A nanobody against ribosomal protein bS6

The nanobody covered a patch of β-sheet on bacterial small ribosomal subunit protein bS6, together with a short loop and the helix that follows it. This surface was largely hydrophobic, made of leucine, valine, isoleucine, proline and alanine, with a glutamate set into the sheet and an arginine and a lysine nearby.

Target sequence: MSELKDNIRLFETVYIIRPNLDEEGVDKTIEAVEEFMKGQNCEILSTEKKGRKRLAYEVKKMRDGYYVHTVFKAGPEAIAQLKRMMSLSEDVIRELTIAVPKAALEAQA

Starting nanobody: QLQLVESGGGLVQAGGSLRLSCTASGSTHAMGWFRQGPGKEREFVAVIVVIFGTTYYVDSVKGRFTISRDNAKNTLYLQMNSLKSEDTAVYYCAAVDDKNDPDNLYWGKGTRVTVSS

Predicted starting complex, target first:
Amino acid sequence: MSELKDNIRLFETVYIIRPNLDEEGVDKTIEAVEEFMKGQNCEILSTEKKGRKRLAYEVKKMRDGYYVHTVFKAGPEAIAQLKRMMSLSEDVIRELTIAVPKAALEAQA
Amino acid sequence: QLQLVESGGGLVQAGGSLRLSCTASGSTHAMGWFRQGPGKEREFVAVIVVIFGTTYYVDSVKGRFTISRDNAKNTLYLQMNSLKSEDTAVYYCAAVDDKNDPDNLYWGKGTRVTVSS
């Protein structure tokens, strides 16, 4: 079946959850993002709760909030859907998602 | 026109250490190392995703090699510890261009690492 070879790649996303949510609200937001990713046939490899902070990325302005870093496998359509879901979320205030070189995907076997 | 300049290769005894360097002429989304041993195809060694600092390694080097980057100098490093004879190879610096196409790699000329037993 062609589904097994649907241009699957390794991606990383860092997203920021609004700062006024308590730990339960943060956990529910992460759960909602991960449920959405699973519904888009993403394979989540890891999720790290970075905690409350301000991180400066060279190409993005700093933001207060709860930072989450997820590494996952996905097709390109899933990325577009994920970015849209996060842009419409009341609880996710920013995301940055990038593709990882294909050679790294093979190393994750 | 991304250019990559490598250095640091040489002869080292098994169990020893060596540090490779690679300086990039411009912005990259990812930088990494590949190697080609005698009679073998070029294989992935390690990569760092520049903006997040996330690192990925082939299993055979995990715990022994460390990839890192000095953002200010635009320089990639590979610290190689506990070297084994099977690590003997030409090591190539590689980078992904700014067009976000990770299959369009820029390559350095390579630096030779020889591990003697």

All structures and effects on binding described here were computational predictions, not measurements. Residues are numbered sequentially along each chain, not by an antibody scheme. Each variant was made from the reference, meaning the best design up to that point, and compared with it.

1. Val49Ile + Tyr56Leu + Pro102Tyr made predicted affinity fall sharply. In the starting nanobody, Val49 lay against target Ile98 and Val100, Tyr56 bridged sheet and helix while hydrogen bonding to target Glu12, and Pro102 grazed the surface. The variant could not be placed reliably. Leucine cannot make that hydrogen bond, but any of the mutations could have contributed.

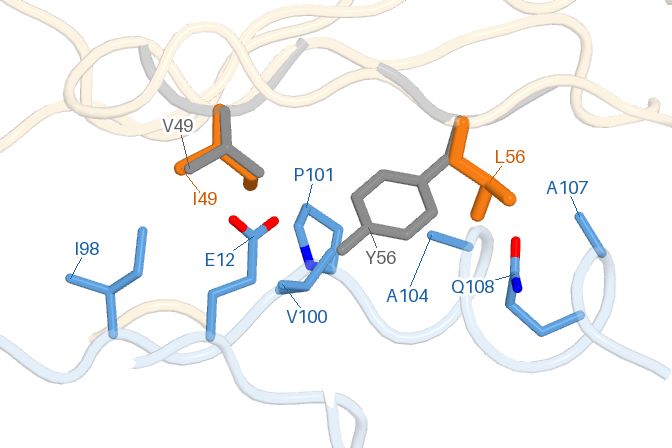
Tyr56Leu and Val49Ile overlaid on the reference pose near target Glu12, Ile98 and Val100, with old side chains gray, new ones orange and target residues blue. Each close-up shows one of several predicted models, with close polar atoms joined by dashes; some don't hold up in repeat predictions, and the text doesn't count them.

2. His29Phe was predicted to destabilize the complex severely. The histidine had no consistent target contact, yet replacing it left the binding mode uncertain. The contacts did not explain this; the polar imidazole may have helped to shape its own loop.

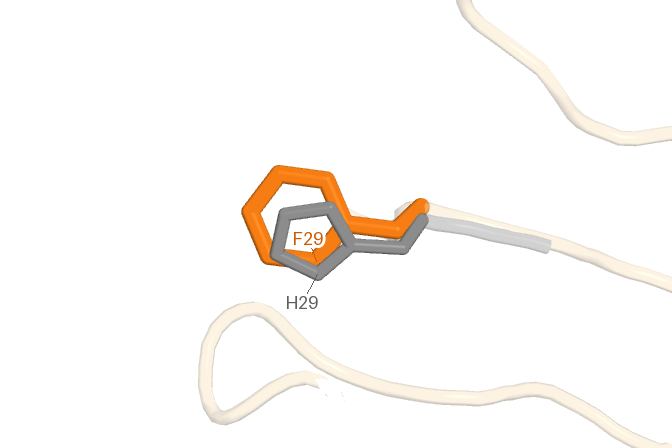
His29Phe overlaid on the reference pose, with no target residue close enough to draw.

3. With Tyr56Arg, predicted affinity dropped steeply, and no dependable pose emerged. The tyrosine had touched target Leu10, Val71, Val100, Ala104 and Gln108. Arginine could in principle pair with target Glu12, but a flexible, charged chain was probably a poor substitute for a ring in such nonpolar surroundings.

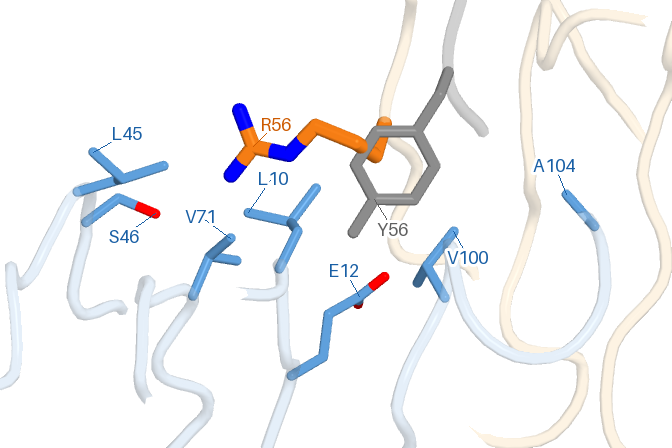
Tyr56Arg with target Leu10, Glu12, Val71 and Val100.

4. Thr54Arg also brought a large fall in predicted affinity. The threonine had rested against target Glu12 and hydrogen bonded to it, whereas the variant had no well-defined placement. Complementary charge was not enough, perhaps because arginine was too long for a gap that a short hydroxyl side chain already spanned.

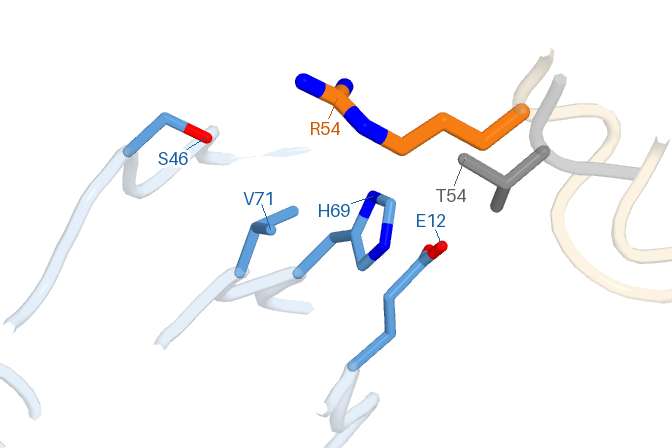
Thr54Arg with target Glu12, Ser46, His69 and Val71.

5. Ala30Ile + Val47Tyr + Pro102Asn was predicted to be strongly destabilizing. Binder Ala30 had sat against target Pro101, which binder Val47 and Pro102 also brushed, and the new contacts could not be assigned with confidence. Crowding around this target loop was a plausible cause, as was losing the rigidity of the binder's proline.

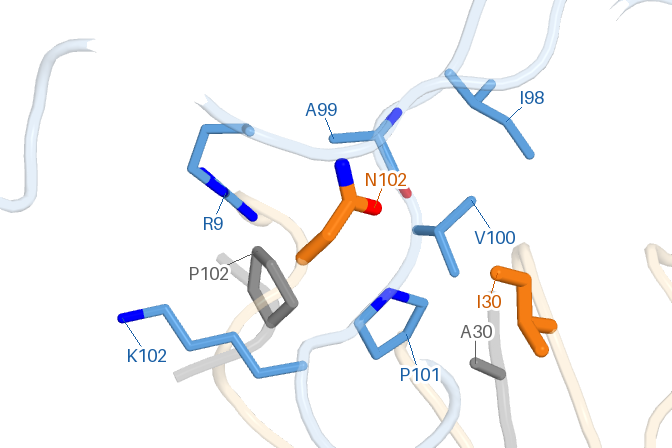
Pro102Asn and Ala30Ile with target Arg9, Ala99 and Pro101.

6. Ala30Tyr + Val47Arg + Ile51Trp lowered predicted affinity greatly. Besides enlarging the side chains facing target Pro101, it put an indole where binder Ile51 had met target Tyr57 and Leu96. No convincing arrangement resulted. The added bulk may have held the surfaces apart, though no mutation could be singled out.

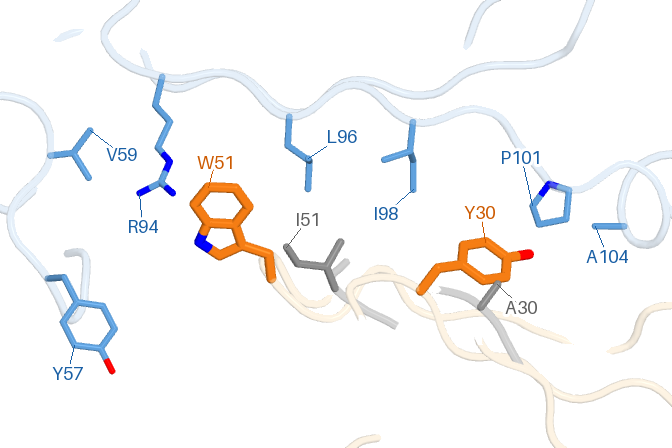
Ile51Trp and Ala30Tyr with target Tyr57, Leu96 and Pro101.

7. Val47Leu raised predicted affinity, and this variant became the reference. Valine had only skimmed target Pro101 and Ala104, while leucine packed properly against the proline. One extra carbon apparently closed a small hydrophobic gap, without the bulk of tyrosine or the charge of arginine.

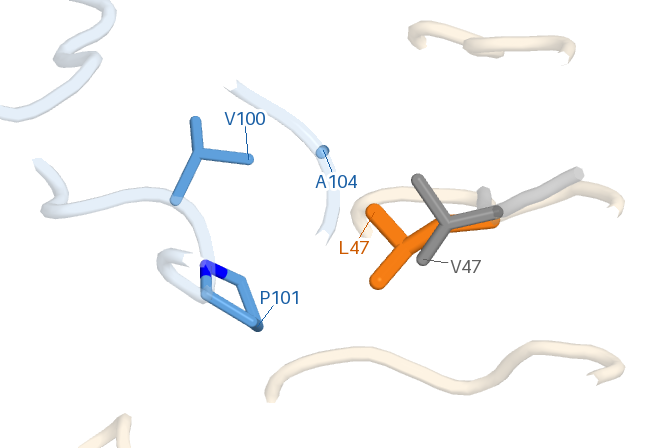
Val47Leu with target Val100, Pro101 and Ala104.

8. Val49Lys + Phe52Val + Tyr56Asn sent predicted affinity far below that of the new reference. Binder Val49 had contacted target Val100, and binder Phe52 had covered target Glu12, Val14, Leu96 and Ile98. The variant had no trustworthy pose, probably reflecting some combination of lost aromatic surface and a charge placed against hydrophobic residues.

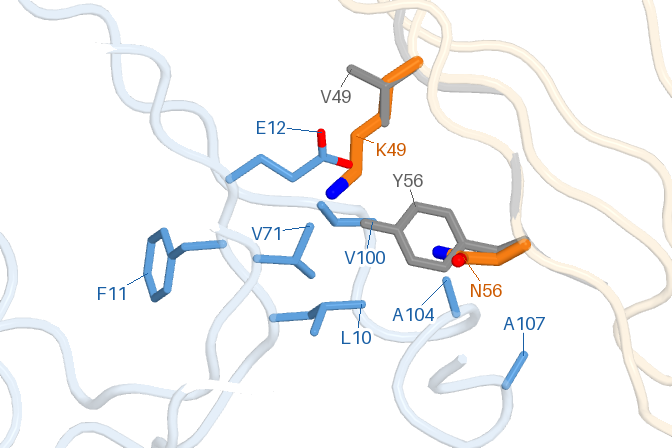
Tyr56Asn and Val49Lys overlaid on the reference pose near target Leu10, Glu12 and Val100.

9. Tyr56Arg, now alongside binder Leu47, was again predicted to destabilize the complex greatly. Here the tyrosine had packed against target Leu10, Val100 and Ala104 and bonded to Glu12. The pose became uncertain as before, so better packing at position 47 did not appear to compensate.

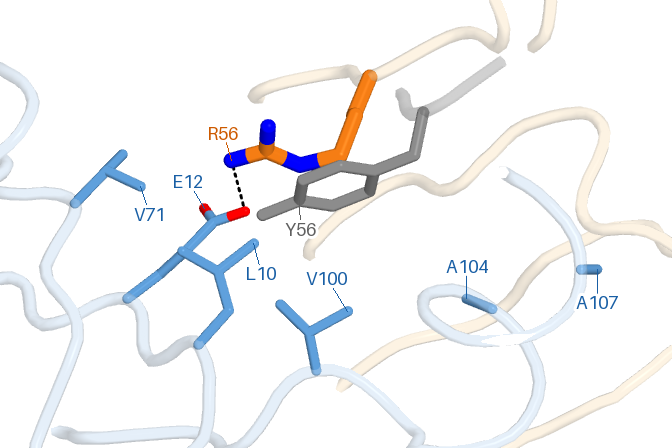
Tyr56Arg with target Leu10, Glu12, Val100 and Ala104.

10. Tyr56Ile cut predicted affinity heavily and left the nanobody without a clear placement. Hydrophobicity alone therefore seemed insufficient. The short, β-branched isoleucine offered neither a flat ring for the nonpolar patch nor a hydroxyl for target Glu12.

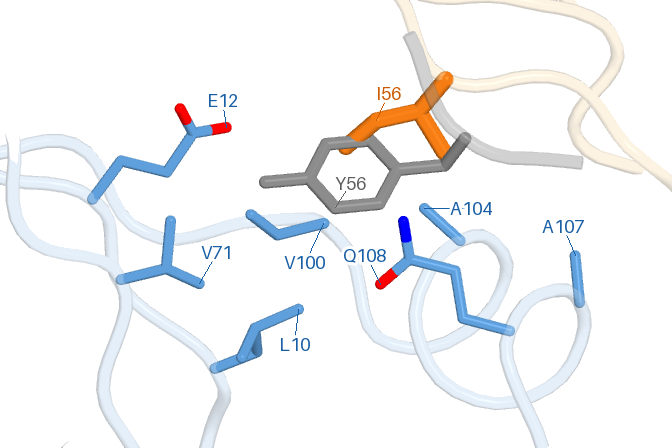
Tyr56Ile with target Leu10, Glu12, Val71 and Val100.

11. Phe52Tyr was predicted to stabilize the complex and joined Leu47 in the reference. The ring stayed on target Glu12, Val14 and Ile98, while packing against target Leu96 gave way to a hydrogen bond with its backbone. Elsewhere, binder Tyr56 picked up target Val71, and binder Asp103 lost its salt bridge to target Lys102. The likeliest benefit was a hydroxyl that anchored the ring to the strand.

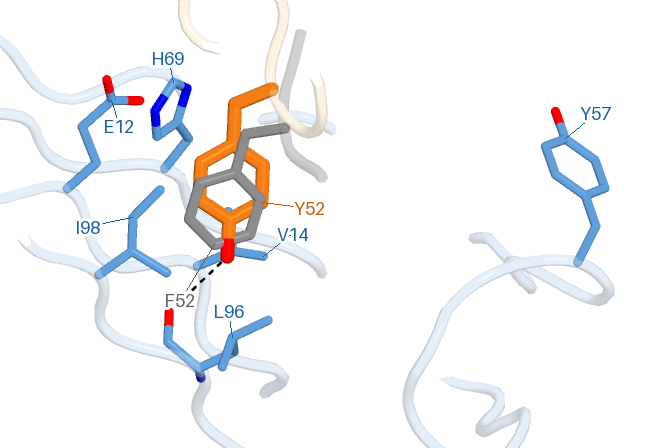
Phe52Tyr with target Glu12, Val14, Leu96 and Ile98.

12. Leu105Trp left predicted affinity essentially unchanged and was not kept. Unlike the leucine, which had no steady partner, the tryptophan reached target Pro101. Binder His29 also gained a hydrogen bond to the backbone of target Ala99, and binder Leu47 met target Ala104. Why these additions brought no net benefit was unclear.

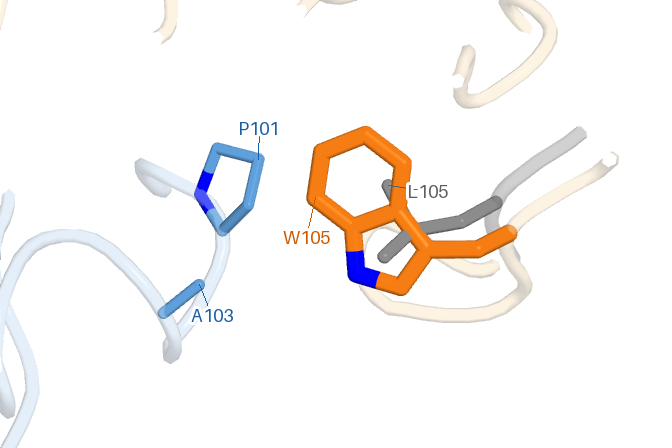
Leu105Trp with target Pro101 and Ala103.

13. With His29Phe in this background, predicted affinity fell markedly. The histidine by now packed against target Ile98, which the phenylalanine hardly reached. New contacts from binder Val49 to target Glu12 and from binder Ile51 to target Ile98 did not make up the difference. Together with variant 2, this suggested that histidine's size or polarity mattered beyond its direct packing.

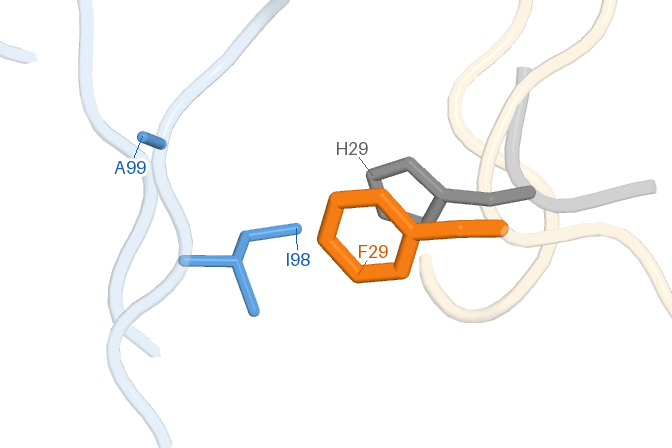
His29Phe with target Ile98 and Ala99.

14. Tyr52Leu caused a large loss of predicted affinity. Leucine still touched target Glu12, Val14 and Ile98 but could not bond to the Leu96 backbone. The loss came even though binder Asp103 regained its salt bridge and binder Tyr56 packed against target Glu12. Both the hydroxyl and the broad ring face had probably been useful on this sheet.

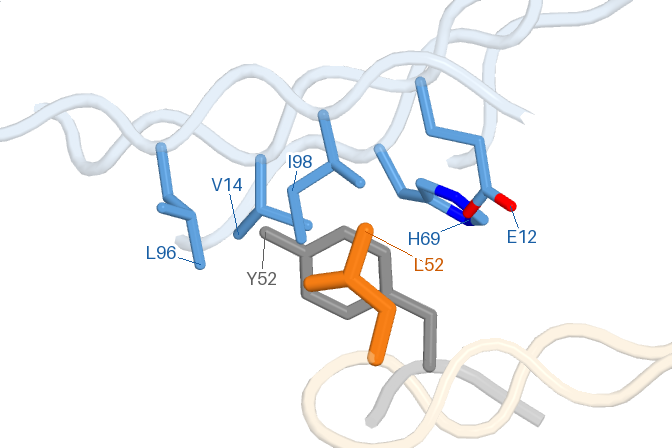
Tyr52Leu with target Glu12, Val14, Leu96 and Ile98.

15. Tyr56Ser was predicted to destabilize the complex severely, and no reliable binding mode remained. Serine kept a hydroxyl but was presumably too short to deliver it to target Glu12, or to fill the space that the ring had occupied between sheet and helix.

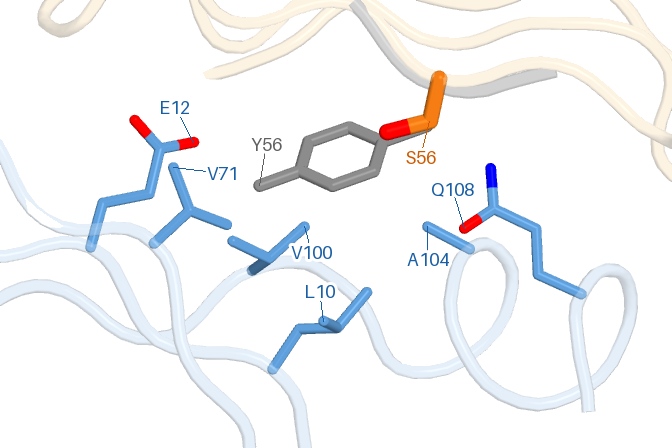
Tyr56Ser overlaid on the reference pose near target Leu10, Glu12, Val100 and Ala104.

16. Pro102Thr made predicted affinity drop steeply. Proline had made only glancing contact with target Arg9, Ala99 and Pro101, whereas threonine hydrogen bonded to Arg9 and lay against Ala99. Binder Asp103 recovered its salt bridge to target Lys102, while binder Tyr56 lost target Val71. These changes hardly explained so large a fall; the proline may have held its loop in a useful shape.

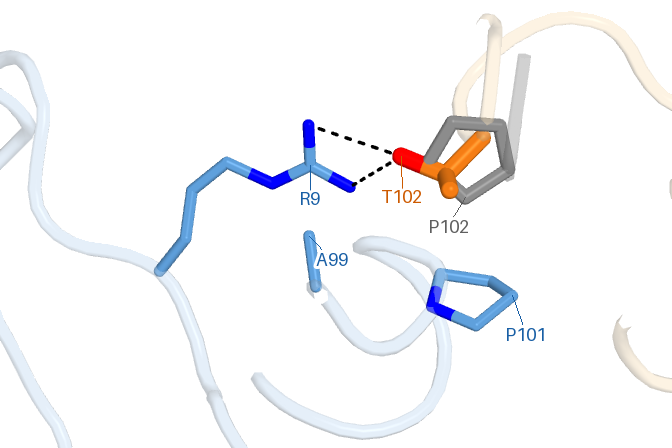
Pro102Thr with target Arg9, Ala99 and Pro101.

17. His29Phe + Tyr52Phe + Leu105Trp was predicted to be strongly destabilizing, and the nanobody shifted on the target. Its Phe29 spread over target Val14, Leu96 and Ile98, its Phe52 lay against target Val14, Lys50, Tyr67 and His69, and its Trp105 just brushed Ile98. Despite new contacts elsewhere, binder Ala30 and Leu47 left target Pro101, and binder Phe34 left target Ala103. His29Phe was the main suspect, having been so damaging alone.

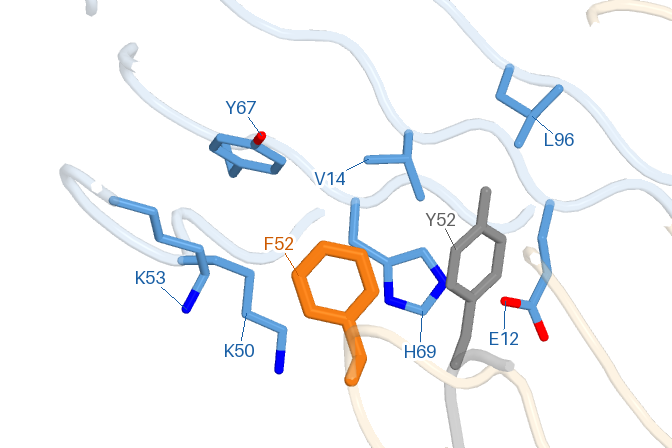
Tyr52Phe with target Val14, Lys50, Tyr67 and His69.

18. Tyr52Phe + Asp97Glu + Leu105Trp raised predicted affinity, and this variant became the reference. Binder Phe52 traded the backbone hydrogen bond for packing against target Leu96, and binder Trp105 settled on target Pro101. As in variant 12, binder His29 bonded to the target Ala99 backbone and binder Leu47 reached target Ala104. Neither aspartate nor glutamate at binder position 97 contacted the target consistently. Since Leu105Trp alone had been neutral and tyrosine had earlier outperformed phenylalanine, the gain may have come from an indirect effect of Glu97 or from the combination.

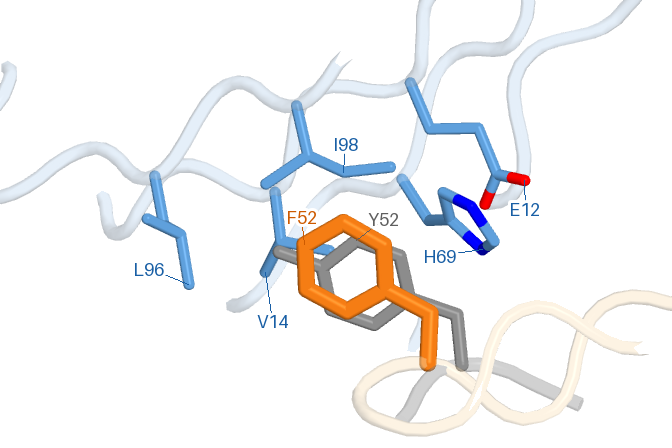
Tyr52Phe with target Glu12, Val14, Leu96 and Ile98.

The best design overall was variant 18, with predicted affinity far above that of the start. It carried Val47Leu + Asp97Glu + Leu105Trp, position 52 having returned to phenylalanine.

Final nanobody: QLQLVESGGGLVQAGGSLRLSCTASGSTHAMGWFRQGPGKEREFVALIVVIFGTTYYVDSVKGRFTISRDNAKNTLYLQMNSLKSEDTAVYYCAAVEDKNDPDNWYWGKGTRVTVSS

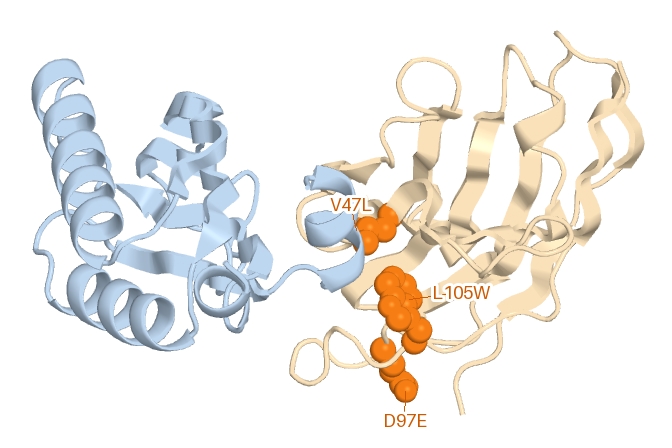
The whole final complex, with the target pale blue, the binder pale orange and the side chains that differ from the start as orange spheres.

On the target's sheet, the predictions favored aromatic rings over the hydrophobic residues and neutral hydrogen bond donors at Glu12. Binder Tyr56 supplied both, and none of its tested replacements was tolerated. Binder Thr54 added a short-reach hydroxyl, and position 52 did best with phenylalanine or tyrosine, depending on the background.

Around target Val100, Pro101 and the helix, the predictions favored closely fitted nonpolar side chains. Leucine was preferred to valine at binder position 47, accompanied in the best design by Ala30, Phe34, Phe44, Val49 and Trp105. Binder His29 and Pro102 were worth keeping despite their sparse initial contacts. The changes to avoid were arginine beside target Glu12, loss of the ring at binder position 52 or 56, and several bulky substitutions at once around the target loop.